The target is an RNA polymerase sigma factor from Bacillota, possibly a single domain of it.

Target sequence: MKIDEDNFITQLKYKNSKALDFIVEEYSNIVFKIIRTVLNSNFHSQYVEECANDVFWSVWSNIDSFDENKGNFKHWIAAISKYKAIDYKRKLFKQNNIESIDDHILCGDTSIEKDFILNENKEEIFEVMNYMKKEDREIFIRRYFLDEKVENIAKILGVNRNLIDKRLSRGRKFLREKLILLKGEIL

Starting minibinder sequence: NKIKIYFSVQFRFRLLRMIFEDALTEEQLEKIKNHFRELIANAKDGEELEAAYQETLDEFIEASQQ

In silico complex, binder last:
Amino acid sequence: MKIDEDNFITQLKYKNSKALDFIVEEYSNIVFKIIRTVLNSNFHSQYVEECANDVFWSVWSNIDSFDENKGNFKHWIAAISKYKAIDYKRKLFKQNNIESIDDHILCGDTSIEKDFILNENKEEIFEVMNYMKKEDREIFIRRYFLDEKVENIAKILGVNRNLIDKRLSRGRKFLREKLILLKGEIL
Amino acid sequence: NKIKIYFSVQFRFRLLRMIFEDALTEEQLEKIKNHFRELIANAKDGEELEAAYQETLDEFIEASQQ
Repeated sequence: MKIDEDNFITQLKYKNSKALDFIVEEYSNIVFKIIRTVLNSNFHSQYVEECANDVFWSVWSNIDSFDENKGNFKHWIAAISKYKAIDYKRKLFKQNNIESIDDHILCGDTSIEKDFILNENKEEIFEVMNYMKKEDREIFIRRYFLDEKVENIAKILGVNRNLIDKRLSRGRKFLREKLILLKGEIL
Repeated sequence: NKIKIYFSVQFRFRLLRMIFEDALTEEQLEKIKNHFRELIANAKDGEELEAAYQETLDEFIEASQQ
């Protein structure tokens, strides 16, 4: 059955995984854009994908509460994205600040969220991105996660487009070489 | 769970395609994309989804070294 804009909500309610493919393809860019607006530091970059996964999970889990006759799905998923990103920022702030340092850290602070963050860092592609220079990583995230055009990145950072193009090309080559090394280290 | 792994694998594939796009021909990229879609469609659990991603990564690497 082909999933399209006329049937994807009904098929989500039937728990058809092809409808999940549809919403990921159609809405990932807006979801990432909203999340990155909230999780906007380089420290947060490794959690943007995790937060996006939680957004789509929340849509999947709560689609029965969405009434397409009363609301717009784009607005609904945008609201979920915003609230999830805010909740994620609060959790990350709590884990990395004085409140998480108090008694919980000193008393063996192996929290589920800490373990989850450590496991997230073991995915090879995101792990390799942590080895990129900070400036190159920001440009890479803006271009490929946030779908910002090179001209806009250049304006935001106050540099010419040619520098952005060169850093993106260098970043792709760096990531390819590191991925090849990691796969070759199956010793 | 399977659905969280499915989204993680999809996002990682998008990133791999962007990382390798200037090292491969459009024909190679399309072939790898179609094979990935087939693997994901046939995956029964998160372990098979992760294996599909790893096979796809190997295909990108092999194609880029030709």

All structures here are modelled, so every effect on binding is a prediction, not a measurement.

## Candidate 1

Q: Is swapping binder leucine 15 to glutamate a predicted downgrade from the starting design, our first reference?

A: Yes, a large one. Leu15, in the binder's first helix, rests against target Ile125, Phe126 and Phe145. With glutamate, the binder has no reliable placement, probably because burying a charge in this hydrophobic patch is costly.

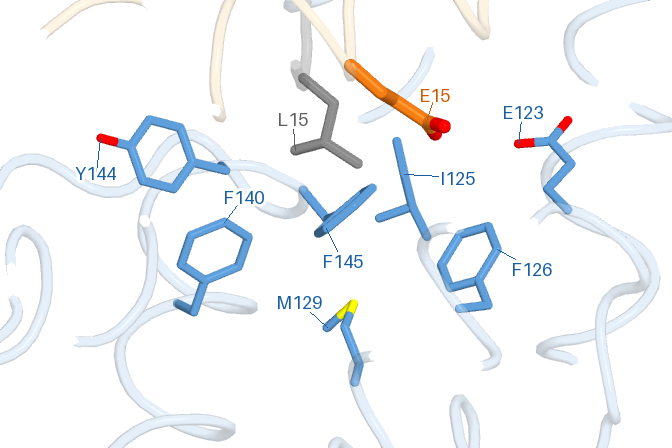
Binder leucine 15 (gray) to glutamate (orange), with target residues in blue, including Ile125, Phe126 and Phe145. Dashes in these pictures mark polar contacts in a single prediction; the description keeps to bonds found in a majority of the models.

## Candidate 2

Q: Is binder tyrosine 6 to isoleucine expected to disrupt association with the target?

A: Yes, predicted association suffers. Tyr6, in the first helix, hydrogen-bonds to target Asp21. Isoleucine's side chain cannot make that bond, which may be why the complex becomes uncertain.

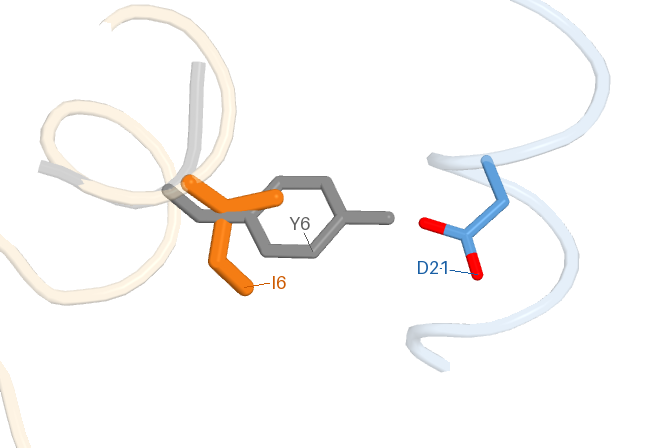
Tyrosine 6 to isoleucine near target Asp21, with the variant laid onto the earlier design's pose.

## Candidate 3

Q: With binder lysine 4 to arginine and methionine 18 to tyrosine, does the candidate outperform the reference at predicted binding?

A: Yes, it outperforms and becomes the reference, so both first-helix swaps carry forward. Lys4 only grazes target Asn53, whereas Arg4 forms a salt bridge with target Asp54. Tyr18 lies against target Tyr144, as methionine does. The new charge pair is a plausible cause, but neither swap is tested alone.

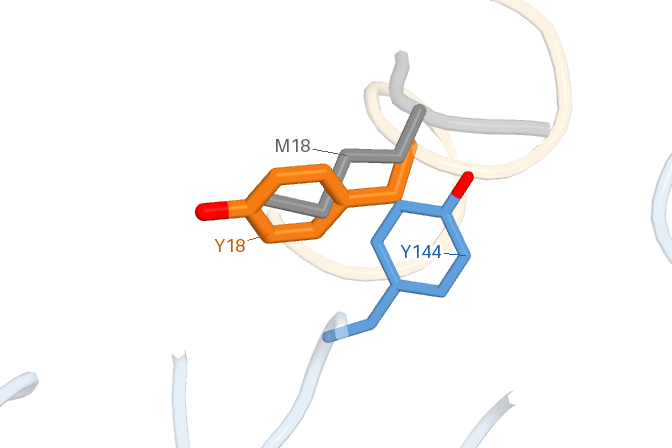
Methionine 18 to tyrosine beside target Tyr144.

## Candidate 4

Q: Should binder aspartate 22 to tryptophan be considered a predicted downgrade?

A: Yes, a severe one. Asp22, in the first helix, forms salt bridges with target Arg172 and Arg176. Tryptophan offers bulk but no negative charge, a likely reason the modelled binder finds no convincing position.

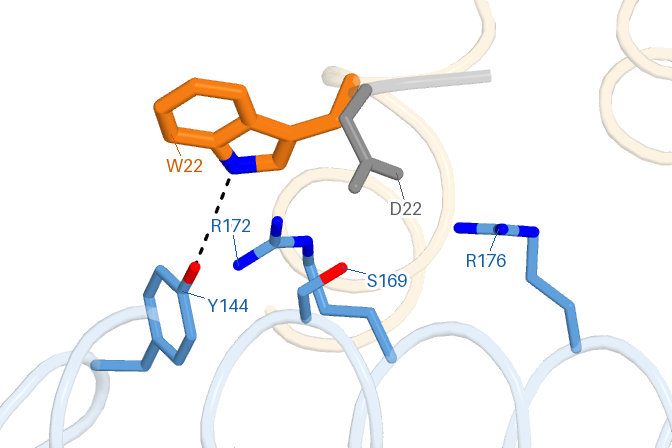
Aspartate 22 to tryptophan, with target Tyr144, Ser169, Arg172 and Arg176.

## Candidate 5

Q: Do binder asparagine 1 to arginine and leucine 15 to valine disrupt the modelled association?

A: Yes, they weaken it. At the binder's tip, either residue only brushes target Trp57. Val15 keeps target Ile125 and Phe145 but loses Phe126 and Phe140. Binder Phe11 trades target Ala52 and Phe56 for Phe145, and binder Ile19 loses target Ile125. Valine may be too short for the patch, though the two swaps cannot be separated.

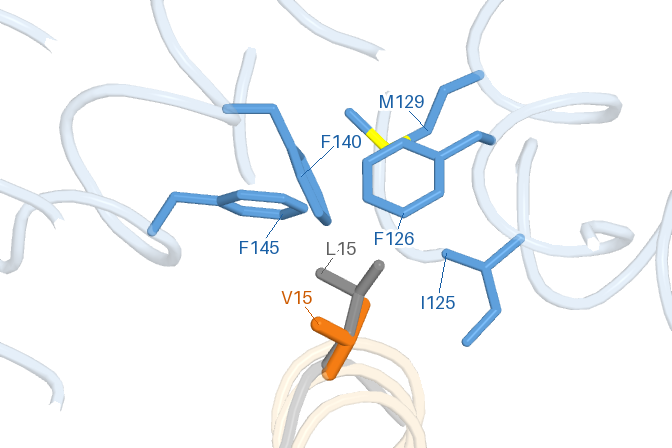
Leucine 15 to valine among target Ile125, Phe126, Met129, Phe140 and Phe145.

## Candidate 6

Q: Is binder aspartate 22 to arginine predicted to outperform the reference?

A: No, it underperforms by a wide margin, and no dependable arrangement emerges. The swap replaces the negative partner of target Arg172 and Arg176 with another positive charge, presumably turning attraction into repulsion.

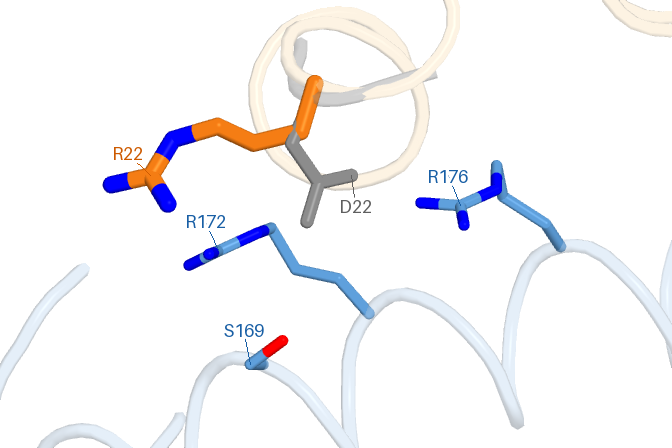
Aspartate 22 to arginine, with target Ser169, Arg172 and Arg176.

## Candidate 7

Q: Do binder phenylalanine 11 to methionine and aspartate 22 to asparagine amount to a predicted downgrade?

A: Yes, a downgrade. Phe11, in the first helix, nestles against target Phe32, Glu49, Ala52, Asn53 and Phe56, while flexible methionine holds no lasting contact. Asn22 still touches target Arg172 and hydrogen-bonds to Arg176, but both salt bridges vanish. Binder Ile19 also loses target Leu179. Either swap could be responsible.

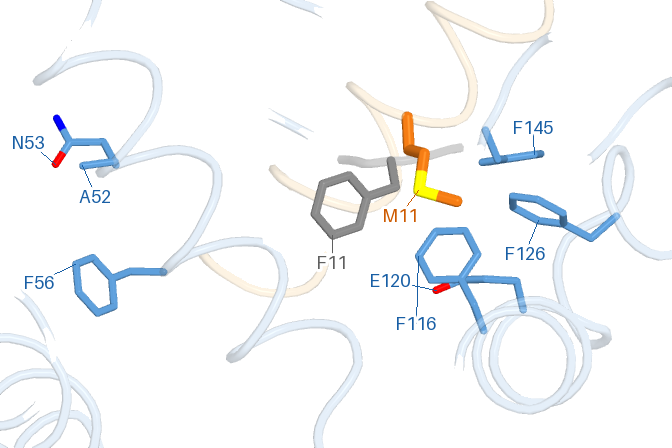
Phenylalanine 11 to methionine, with target residues including Ala52, Asn53 and Phe56.

## Candidate 8

Q: Does binder glutamate 21 to glutamine disrupt the computed association?

A: Yes, it does. This first-helix position keeps its hydrogen bond to target Tyr144 and adds contact with Arg172. Binder Asn1 also settles against target Trp57, and binder Ser8 hydrogen-bonds to target Glu49. These gains do not explain the decline; losing a negative charge near Arg172 might.

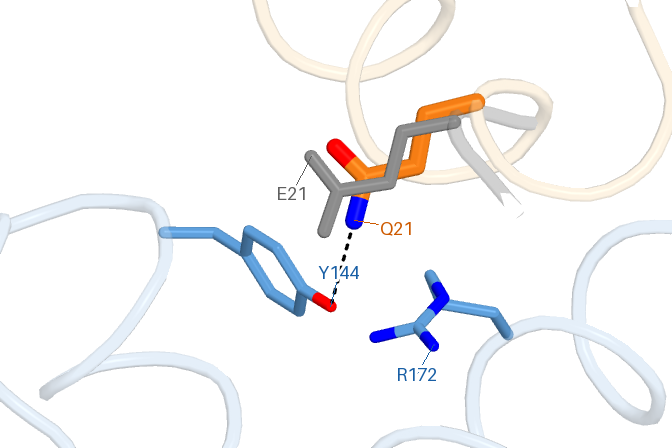
Glutamate 21 to glutamine beside target Tyr144 and Arg172.

## Candidate 9

Q: Is binder tyrosine 53 to arginine expected to bind better than the reference?

A: No, it underperforms. In the third helix, Tyr53's hydrogen bond to target Glu124 becomes a salt bridge. Binder Arg12 also pairs with that glutamate, while binder Gln54 loses its hydrogen bond to it. The contacts leave the result unexplained, but added salt bridges evidently do not guarantee a gain.

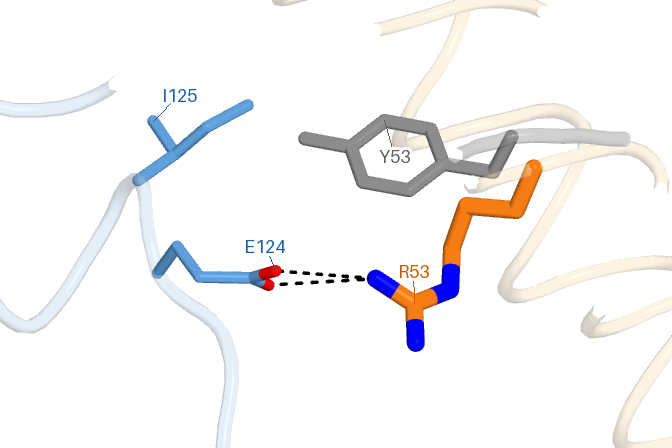
Tyrosine 53 to arginine near target Glu124 and Ile125.

## Candidate 10

Q: Would binder aspartate 22 to serine count as a predicted downgrade?

A: Yes, a steep one, with the binder's position left in doubt. Serine is small and polar but cannot form salt bridges with target Arg172 and Arg176. Bulky, positive and small replacements all fare badly, pointing to the missing negative charge as the shared cause.

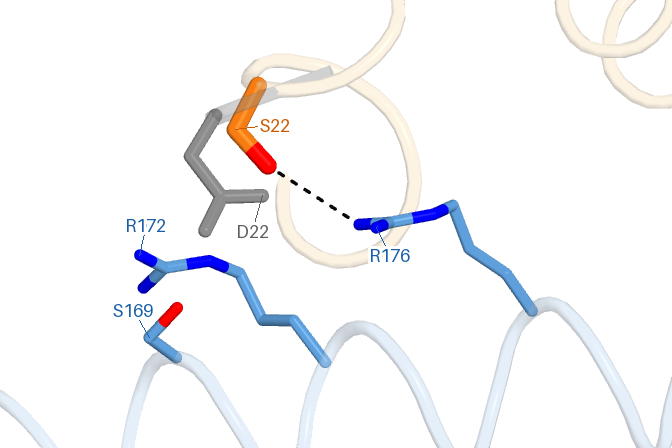
Aspartate 22 to serine, with target Ser169, Arg172 and Arg176.

## Candidate 11

Q: Is binder isoleucine 19 to glutamine predicted to disrupt association?

A: Yes, greatly. Ile19, in the first helix, sits among target Ile125, Phe140, Leu175, Arg176 and Leu179, with a backbone hydrogen bond to Arg176. Glutamine yields no trustworthy complex, probably because its polar amide suits this largely greasy pocket poorly.

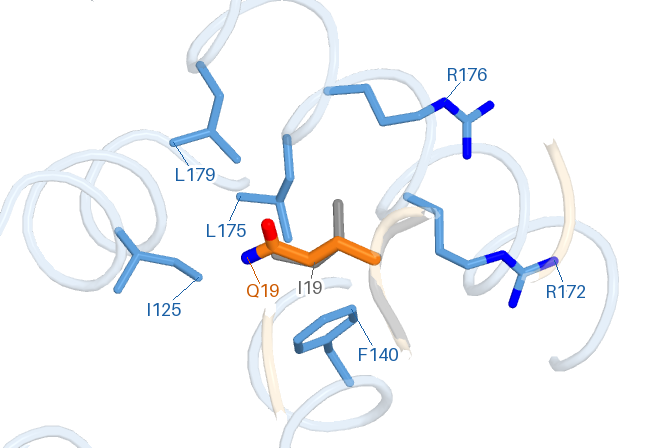
Isoleucine 19 to glutamine, laid onto the earlier design's pose, with target Ile125, Phe140, Arg172, Leu175, Arg176 and Leu179.

## Candidate 12

Q: Does binder tyrosine 18 to valine outperform the reference in modelled binding?

A: No, they perform about alike, and Tyr18 stays. Valine keeps target Tyr144 and adds Phe140, which binder Ile19 gives up. Binder Phe11 shifts from target Ala52 and Phe56 to Phe126 and Phe145. An aromatic ring appears unnecessary at position 18.

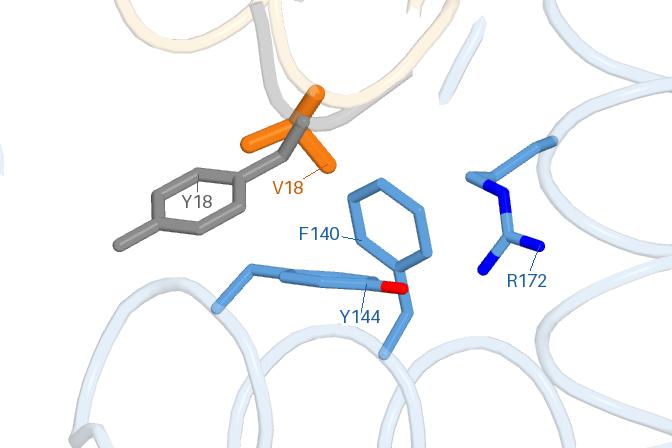
Tyrosine 18 to valine, with target Phe140, Tyr144 and Arg172.

## Candidate 13

Q: Should binder phenylalanine 11 to tryptophan be considered a predicted downgrade?

A: No, it is essentially a lateral move, and Phe11 stays. Tryptophan retains target Phe32 and Glu49 and reaches Phe145, but leaves Ala52, Asn53 and Phe56. The site seems to accept either aromatic side chain.

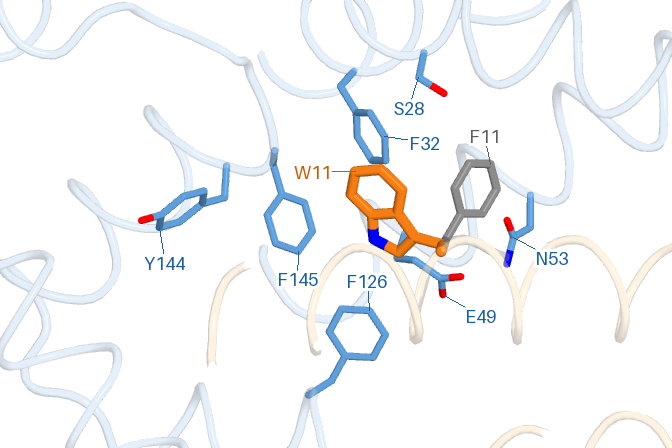
Phenylalanine 11 to tryptophan, with target residues including Phe32, Glu49, Asn53 and Phe145.

## Candidate 14

Q: Does binder phenylalanine 7 to isoleucine disrupt the modelled association?

A: No, predicted association is strongly promoted, and this candidate becomes the reference. Ile7, in the first helix, keeps target Leu20, Asn53 and Phe56 while exchanging Val24 for Trp57. Binder Asn1 also gains target Trp57, and binder Arg14 forms a salt bridge with target Glu25, though binder Ile19 loses target Phe140. The smaller, branched side chain may let the helix seat more snugly.

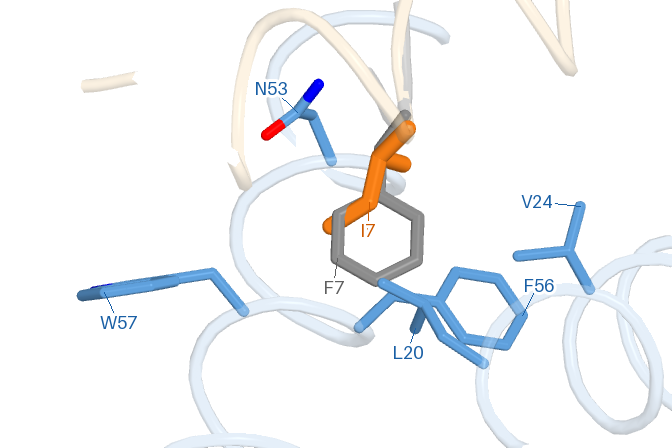
Phenylalanine 7 to isoleucine among target Leu20, Val24, Asn53, Phe56 and Trp57.

## Candidate 15

Q: With binder arginine 14 to aspartate and leucine 16 to phenylalanine, is the candidate predicted to outperform the reference?

A: No, it falls far short. In the first helix, Arg14 has a salt bridge to target Glu25 and a hydrogen bond to Asn29; aspartate makes no stable contact. Phe16 keeps target Ile125 and adds Leu179. Binder Asn1 and Ile7 lose target Trp57, and binder Arg12 loses target Phe126. Charge reversal near Glu25 is a reasonable suspect, but the bulkier Phe16 may contribute.

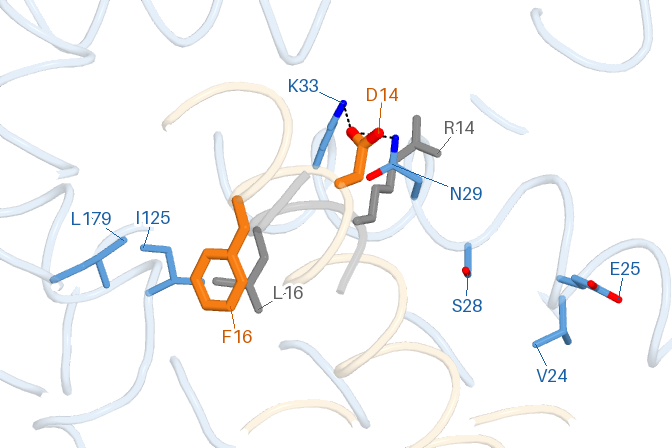
Arginine 14 to aspartate and leucine 16 to phenylalanine, with target residues including Glu25, Asn29, Ile125 and Leu179.

## The resulting design

Candidate 14 is the best overall, with a confidently modelled interface and predicted binding far better than the start. It carries lysine 4 to arginine, phenylalanine 7 to isoleucine and methionine 18 to tyrosine.

Final sequence: NKIRIYISVQFRFRLLRYIFEDALTEEQLEKIKNHFRELIANAKDGEELEAAYQETLDEFIEASQQ

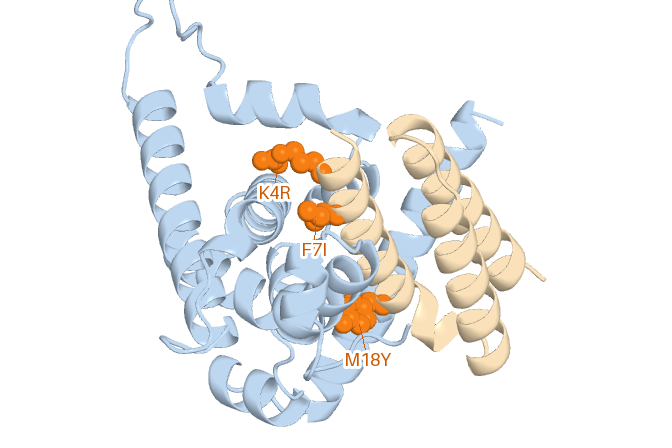
The final complex, with the target in pale blue, the binder in pale orange and side chains that differ from the start as orange spheres.

## What this target wants

The predictions favor a first helix with a hydrophobic face. Binder Ile7 suits the site around target Leu20, Phe56 and Trp57 much better than phenylalanine does. Position 11 takes an aromatic ring near target Phe32, while Leu15 and Ile19 cover the hydrophobic surface around target Ile125. Position 18 accepts tyrosine or valine.

Around that face, the predictions favor matched polar partners: binder Asp22 for target Arg172 and Arg176, Glu21 for target Tyr144 and Arg172, and Tyr6 for target Asp21. Binder Arg4 and Arg14 pair with target Asp54 and Glu25, though neither is tested alone. In the third helix, tyrosine is preferred to arginine at position 53, and binder Gln54, Leu57, Asp58 and Ile61 gather around target Lys183.

The predictions argue most strongly against polar or charged side chains at binder positions 15 and 19, and against removing the negative charge at position 22.